The binder covered two neighbouring features of acyl-CoA thioester hydrolase: the partly hydrophobic face of a helix and the open edge of a beta sheet.

Target sequence: MKNIDSSFRVRYAETDQMGVVHHANYPVYLESARITWLDNLGISYKKLEQDGVMLPVYDLQLTYVKPAFFDDIITVKVSLREAPGVKIIFDYKLYNQHDELLTKAATTLIFVDAKTRKPIRCPKPIFDIIMG

Starting minibinder, 72 residues: MTEEEFRRIAERLLRDLAPFFAPSPNGTARFRFSDNFSIEFEFEDGTVDVKISFGDGFDGYFERDLSEFRRR

This is the structural model for those sequences.
């Protein structure tokens, strides 16, 4: 399975007055990292939606281990748990610039036909790219 | 961290999570904290059940209508 990392610097707007990243920002970090993971393979969320395929979140699990602070560099390590079917499952580990584990997470997304709103299997062209 | 603080965290998380689950009628989200607190969201048919737990026990429960959360 492919492992694709993304990194970013924590911005002031993401933190409280003590410089600690608000818990509610972490799901957004996961989404950005997931989008980057797919984009690195040539799979754009925007293109998927233009082609009539939605990829909504079905399940989200997140465990906070250690806080992140303003100006930290966070690296999100994303991996695919298994071959996609109707679902695609990503695992995440977030580290700071000192290689300390900050957060563990997992997201389950479902491929959905945008017109019918019904679950579908991962489209073959997408499946072949992910598994290739 | 106090129970009231966790309720505030849960409300903020719910507000920000609703857009993630809006395209799907069902879903779950679970958040575990280092202080042995957890918050679990169960989305079903335009409503969300929120459970707040301390240690191994259930400490609180409330329900919201997702129409209350029109922005992210």
């Amino acid at each position: 399975m492919k492992n694709i990392d993304s990194s970013f610097r924590v911005r002031y707007a993401e933190t409280d007055q003590m410089g600690v990243v608000h818990h509610a920002n972490y799901p957004v970090y996961l989404e950005s990292a997931r989008i980057t993971w797919l984009d690195n393979l040539g799979i754009s969320y925007k293109k998927l939606e233009q082609d009539g395929v939605m990829l909504p979140v079905y399940d989200l699990q997140l465990t906070y281990v250690k806080p992140a602070f303003f100006d930290d560099i966070i690296t999100v390590k994303v991996s695919l748990r298994e071959a996609p079917g109707v679902k695609i499952i990503f695992d995440y580990k977030l580290y700071n610039q000192h290689d300390e584990l900050l957060t563990k997470a997992a997201t389950t997304l479902i491929f959905v036909d945008a017109k019918t709103r019904k679950p579908i299997r991962c489209p073959k062209p997408i499946f072949d790219i992910i598994m290739g | 961290m106090t129970e009231e603080e966790f309720r505030r965290i849960a409300e903020r998380l719910l507000r920000d999570l609703a857009p993630f689950f809006a395209p799907s009628p069902n879903g779950t989200a679970r958040f575990r904290f280092s202080d042995n607190f957890s918050i679990e969201f169960e989305f079903e048919d335009g409503t969300v059940d929120v459970k707040i737990s301390f240690g191994d026990g259930f400490d609180g429960y409330f329900e919201r209508d997702l129409s209350e959360f029109r922005r992210r």

The binder's first helix lay across target H23, A24, P27 and V28, while its first strand made backbone hydrogen bonds with target Y58, L60, L62 and Y64. All structures and effects on binding were computed predictions, not measurements. Each variant was built from the best design so far, the reference, and only improvements were carried forward.

R to K at position 32 changed a strand residue that paired with the backbone of target L62 and Y64 and leaned on T63. The modelled variant seemed no different as a binder. Lysine kept those contacts, probably because backbone pairing asks little of this side chain.

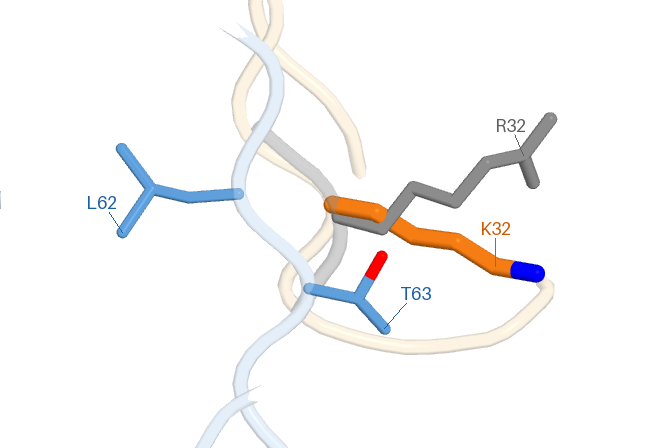
R to K at position 32 beside target L62 and T63, with the old side chain gray, the new one orange and target residues blue. In every panel, a dashed line is a polar contact in that particular model; the discussion ignores those that don't recur across predictions.

R to Q at position 12 replaced a helix arginine that hydrogen-bonded to target H22 and rested against H22 and A24. With it applied, predicted binding was maintained. Glutamine found no lasting contact, suggesting that the arginine's interactions contributed little.

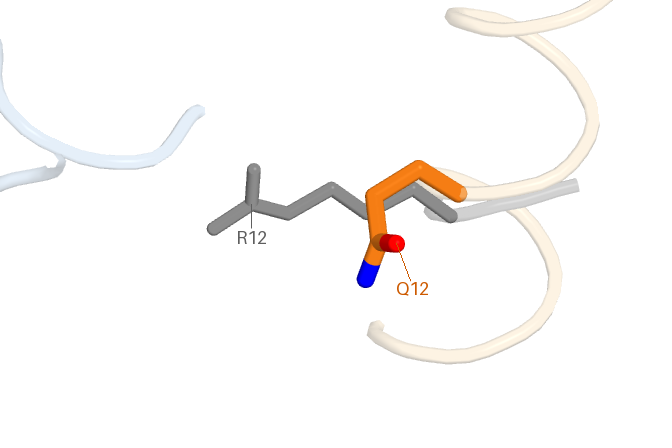
R to Q at position 12, with the old binder superimposed on the new pose.

I to D at position 9 put a charge where the helix touched target H23. The computed verdict was an equivalent binder. Aspartate gave up the contact, which was apparently dispensable.

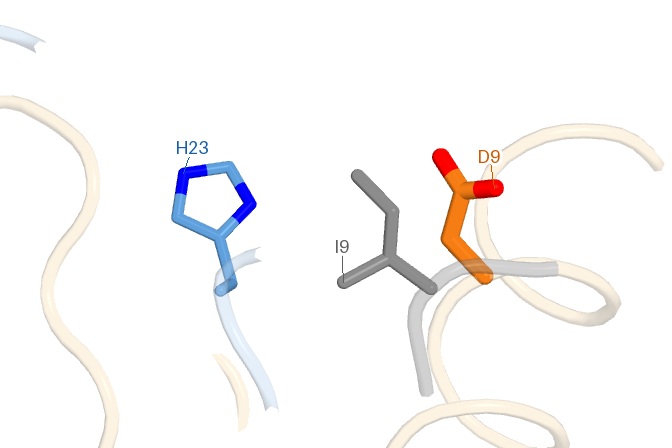
I to D at position 9, with target H23.

D to Y at position 16 replaced a helix aspartate that only grazed target A24. The substitution was predicted to help binding and entered the reference. Tyrosine reached target V28, although binder L17 slipped off target P27. An aromatic ring presumably covered this nonpolar patch better than a short carboxylate could.

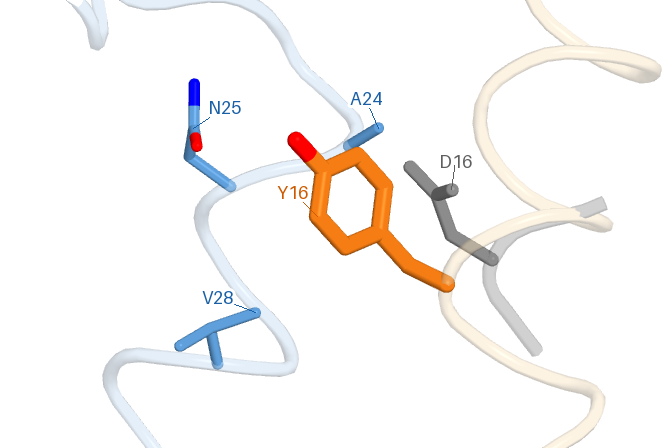
D to Y at position 16, with target A24, N25 and V28.

S to P at position 34 altered a strand serine with no consistent target partner. With proline adopted, the target was expected to be held more tightly, and this became the reference. Proline settled against target Y64; its ring may also have helped by restricting the backbone.

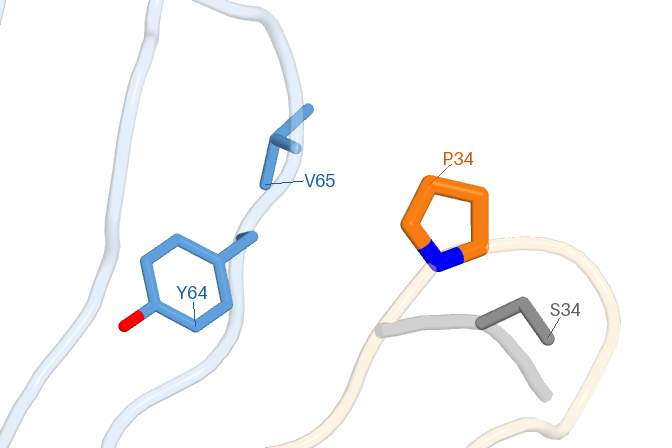
S to P at position 34, with target Y64 and V65.

L to Y at position 13 enlarged a helix residue seated on target A24 and P27. This strongly disfavored modelled binding. Tyrosine touched target H23 and A24 but left P27. Binder F20 picked up that proline, while binder I9 and F31 lost target H23 and L60, respectively. The ring was probably too bulky for the leucine's space.

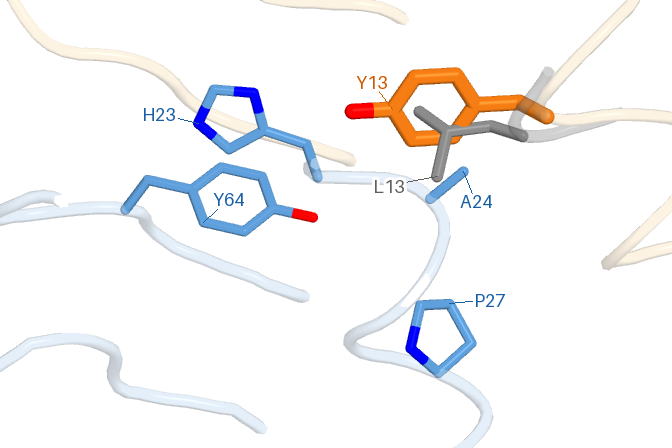
L to Y at position 13, with target H23, A24, P27 and Y64.

R to K at position 12 exchanged the arginine bonded to target H22 for another cation. In the model, the variant appeared to bind about as well. Lysine preserved both the hydrogen bond and the packing, though glutamine had already suggested that neither was needed.

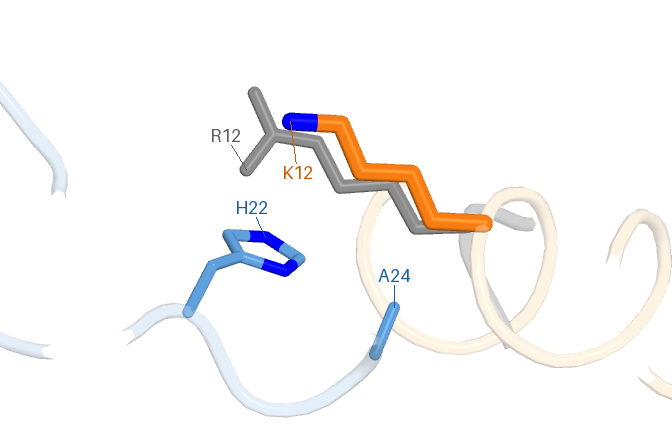
R to K at position 12, with target H22 and A24.

L to F at position 13 again replaced the leucine on target A24 and P27. With phenylalanine in place, predicted binding was reduced. Like tyrosine, it traded target P27 for H23, and binder I9 lost that histidine. Ring shape therefore seemed a problem in itself, with tyrosine's hydroxyl perhaps adding to the cost.

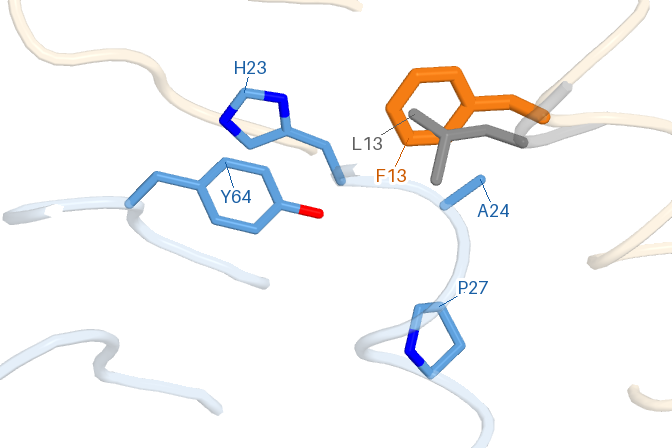
L to F at position 13, with target H23, A24, P27 and Y64.

A to V at position 29 added bulk to a strand residue touching target L60. The prediction was a severely impaired binder. Valine still met L60, but binder T28 lost its hydrogen bond to target D59. The branched side chain may have crowded the junction between the strands.

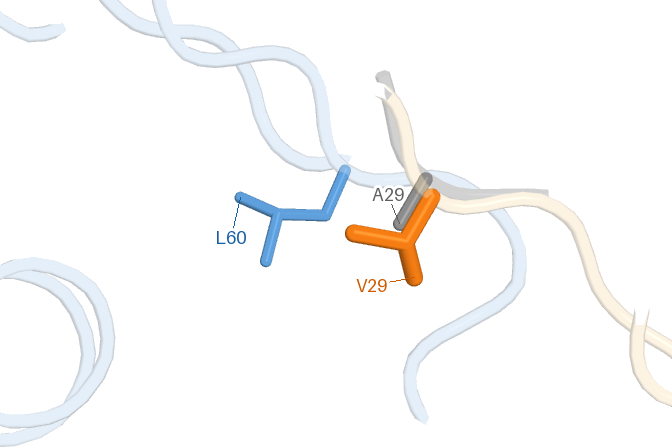
A to V at position 29, with target L60.

F to Q at position 33 removed a ring on the strand that lay against target H23 and Y64. The substitution hurt computed binding. Glutamine retained only Y64, and a new contact between binder P34 and target T63 did not compensate. A flexible amide was probably a poorer partner for two aromatic residues.

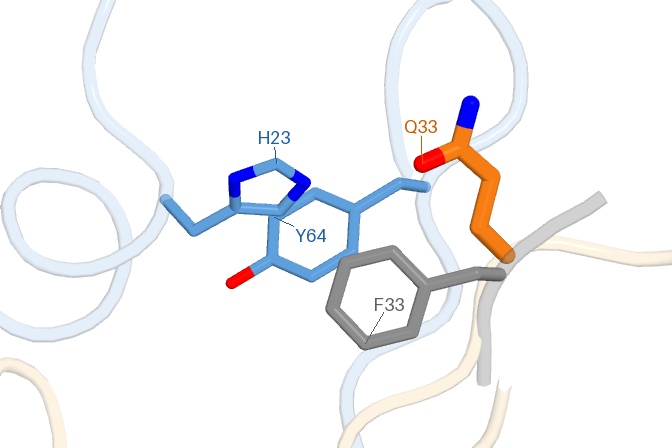
F to Q at position 33, with target H23 and Y64.

P to S at position 23 changed a loop residue that brushed target M54 and R117. Were serine adopted, the target would be held about as tightly, by the prediction. It made only glancing contact with R117, and the loop apparently did not depend on proline's rigidity.

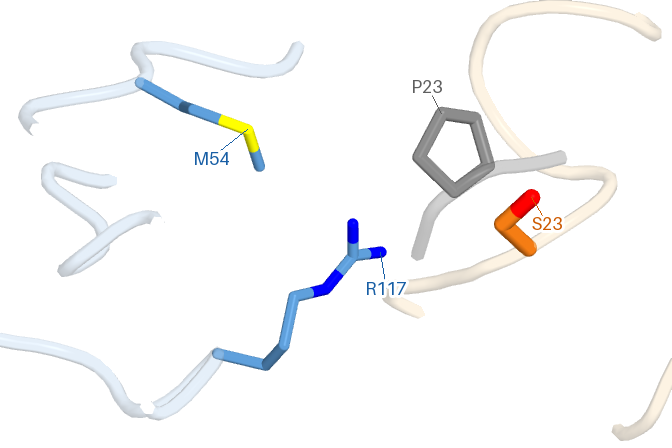
P to S at position 23, with target M54 and R117.

F to M at position 20 replaced a helix residue that, in the current reference, touched only target E31. This favored predicted binding, and the variant became the reference. Methionine nestled among target P27, V28, E31 and V57, and its backbone hydrogen-bonded to that of V57. Binder L17 regained target P27 and binder F21 reached target D59, while binder A29 left target L60. The flexible chain likely fitted where a rigid ring could not, letting the helix seat more closely.

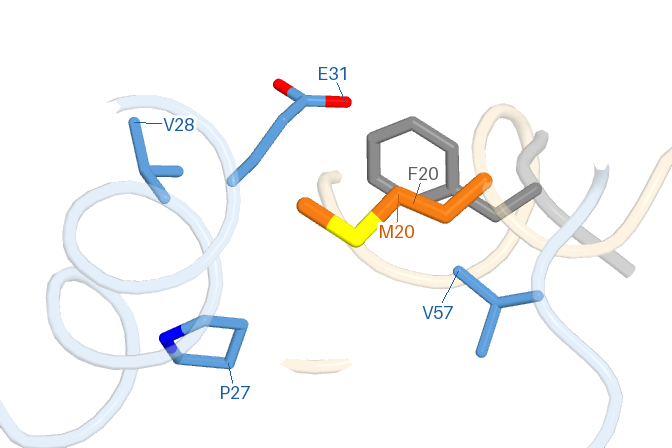
F to M at position 20, with target P27, V28, E31 and V57.

R to K at position 32 came up again, with the arginine now hydrogen-bonded to target Q61 in addition to its earlier contacts. The modelled variant looked much the same as a binder. Lysine lost that bond but kept the backbone pairing and the contact with target T63, so the extra bond was probably worth little.

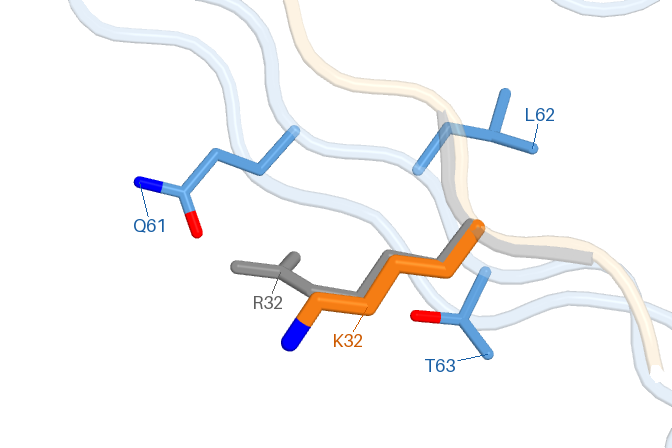
R to K at position 32, with target Q61, L62 and T63.

F to D at position 31 replaced a strand residue surrounded by target P27, L60, L62 and Y64. With aspartate there, predicted binding fell sharply. The binder could no longer be placed reliably, so no new contacts could be read. Emptying a hydrophobic pocket and putting a charge into it was the likely cause.

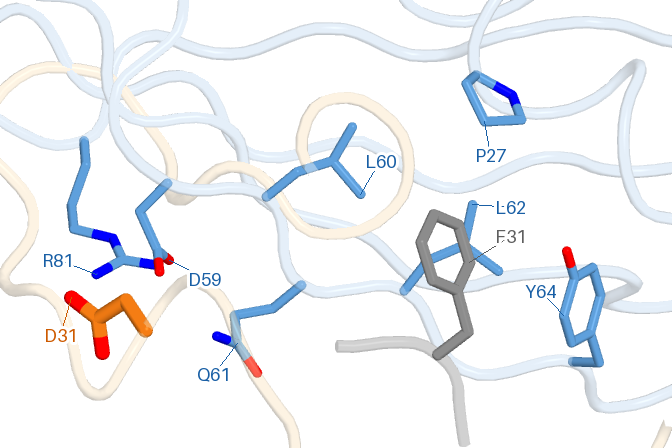
F to D at position 31, overlaid on the earlier design's pose, with target residues including P27, L60, L62 and Y64.

R to T at position 32 shortened the side chain that reached target Q61 and T63. The computed result was a comparable binder. Threonine dropped the Q61 bond yet still touched T63 and paired with target L62 and Y64, again pointing to the backbone as the important part.

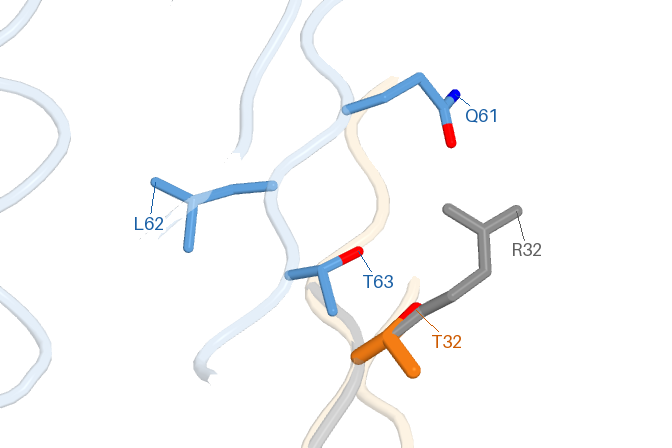
R to T at position 32, with target Q61, L62 and T63.

L to R at position 17 introduced a charge where the helix rested on target P27. The substitution was predicted to hurt binding badly. Arginine left P27, lay against target A24 and V28, and hydrogen-bonded to target N25 and the A24 backbone. Meanwhile binder Y16 lost target A24, and target V57 lost both its backbone bond to binder M20 and its contact with binder F21. The new polar bonds apparently could not repay the disturbed packing.

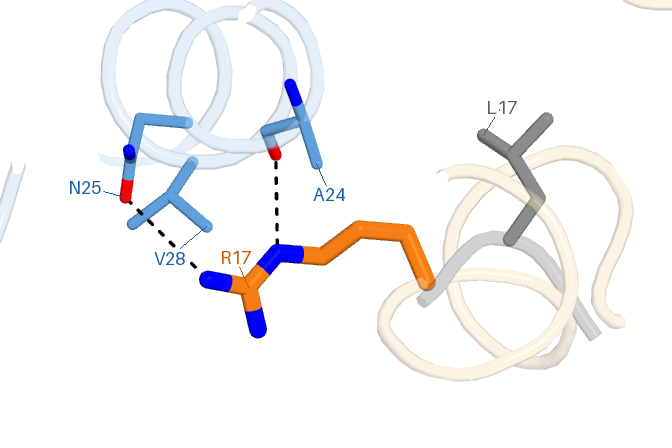
L to R at position 17, with target A24, N25 and V28 and the old binder superimposed on the new pose.

N to T at position 26 changed a strand residue that skimmed target Y58. With threonine, the expected hold on the target was about equal. The contact stayed marginal, which probably explained the indifference.

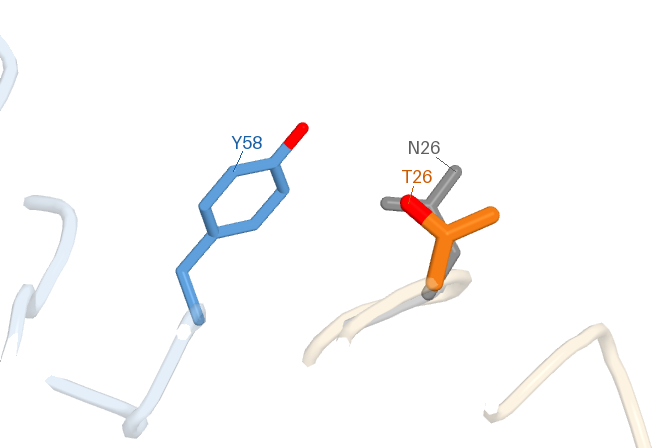
N to T at position 26, with target Y58.

The best design combined D to Y at position 16, F to M at position 20 and S to P at position 34. It was predicted to bind far better than the starting design, with a confidently modelled interface.

Final sequence: MTEEEFRRIAERLLRYLAPMFAPSPNGTARFRFPDNFSIEFEFEDGTVDVKISFGDGFDGYFERDLSEFRRR

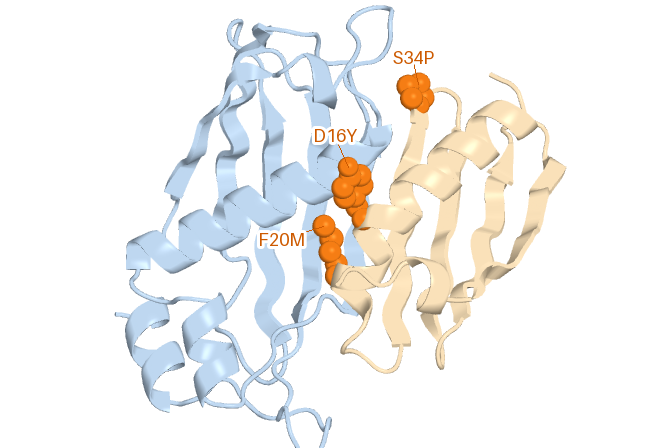
The final complex, with the target pale blue, the binder pale orange and the side chains that differ from the start as orange spheres.

The predictions favored a binder that paired a strand with the target's sheet edge and covered the adjoining helix with well-fitted hydrophobic side chains. On the binder's helix, that meant leucines at 13 and 17 against target P27, tyrosine at 16 over target A24 and V28, and methionine at 20 reaching target V57. On its strand, it meant a small residue at 29, phenylalanine at 31 in the hydrophobic pocket, and another at 33 against target H23 and Y64. Proline was preferred at 34, although its contact with target Y64 did not persist in the final model.

Binder positions 9, 12, 23, 26 and 32 tolerated the substitutions tried, even where a side-chain hydrogen bond was lost. The predictions argued against aromatic rings at 13, branched bulk at 29, a polar side chain at 33 and charge at 17 or 31.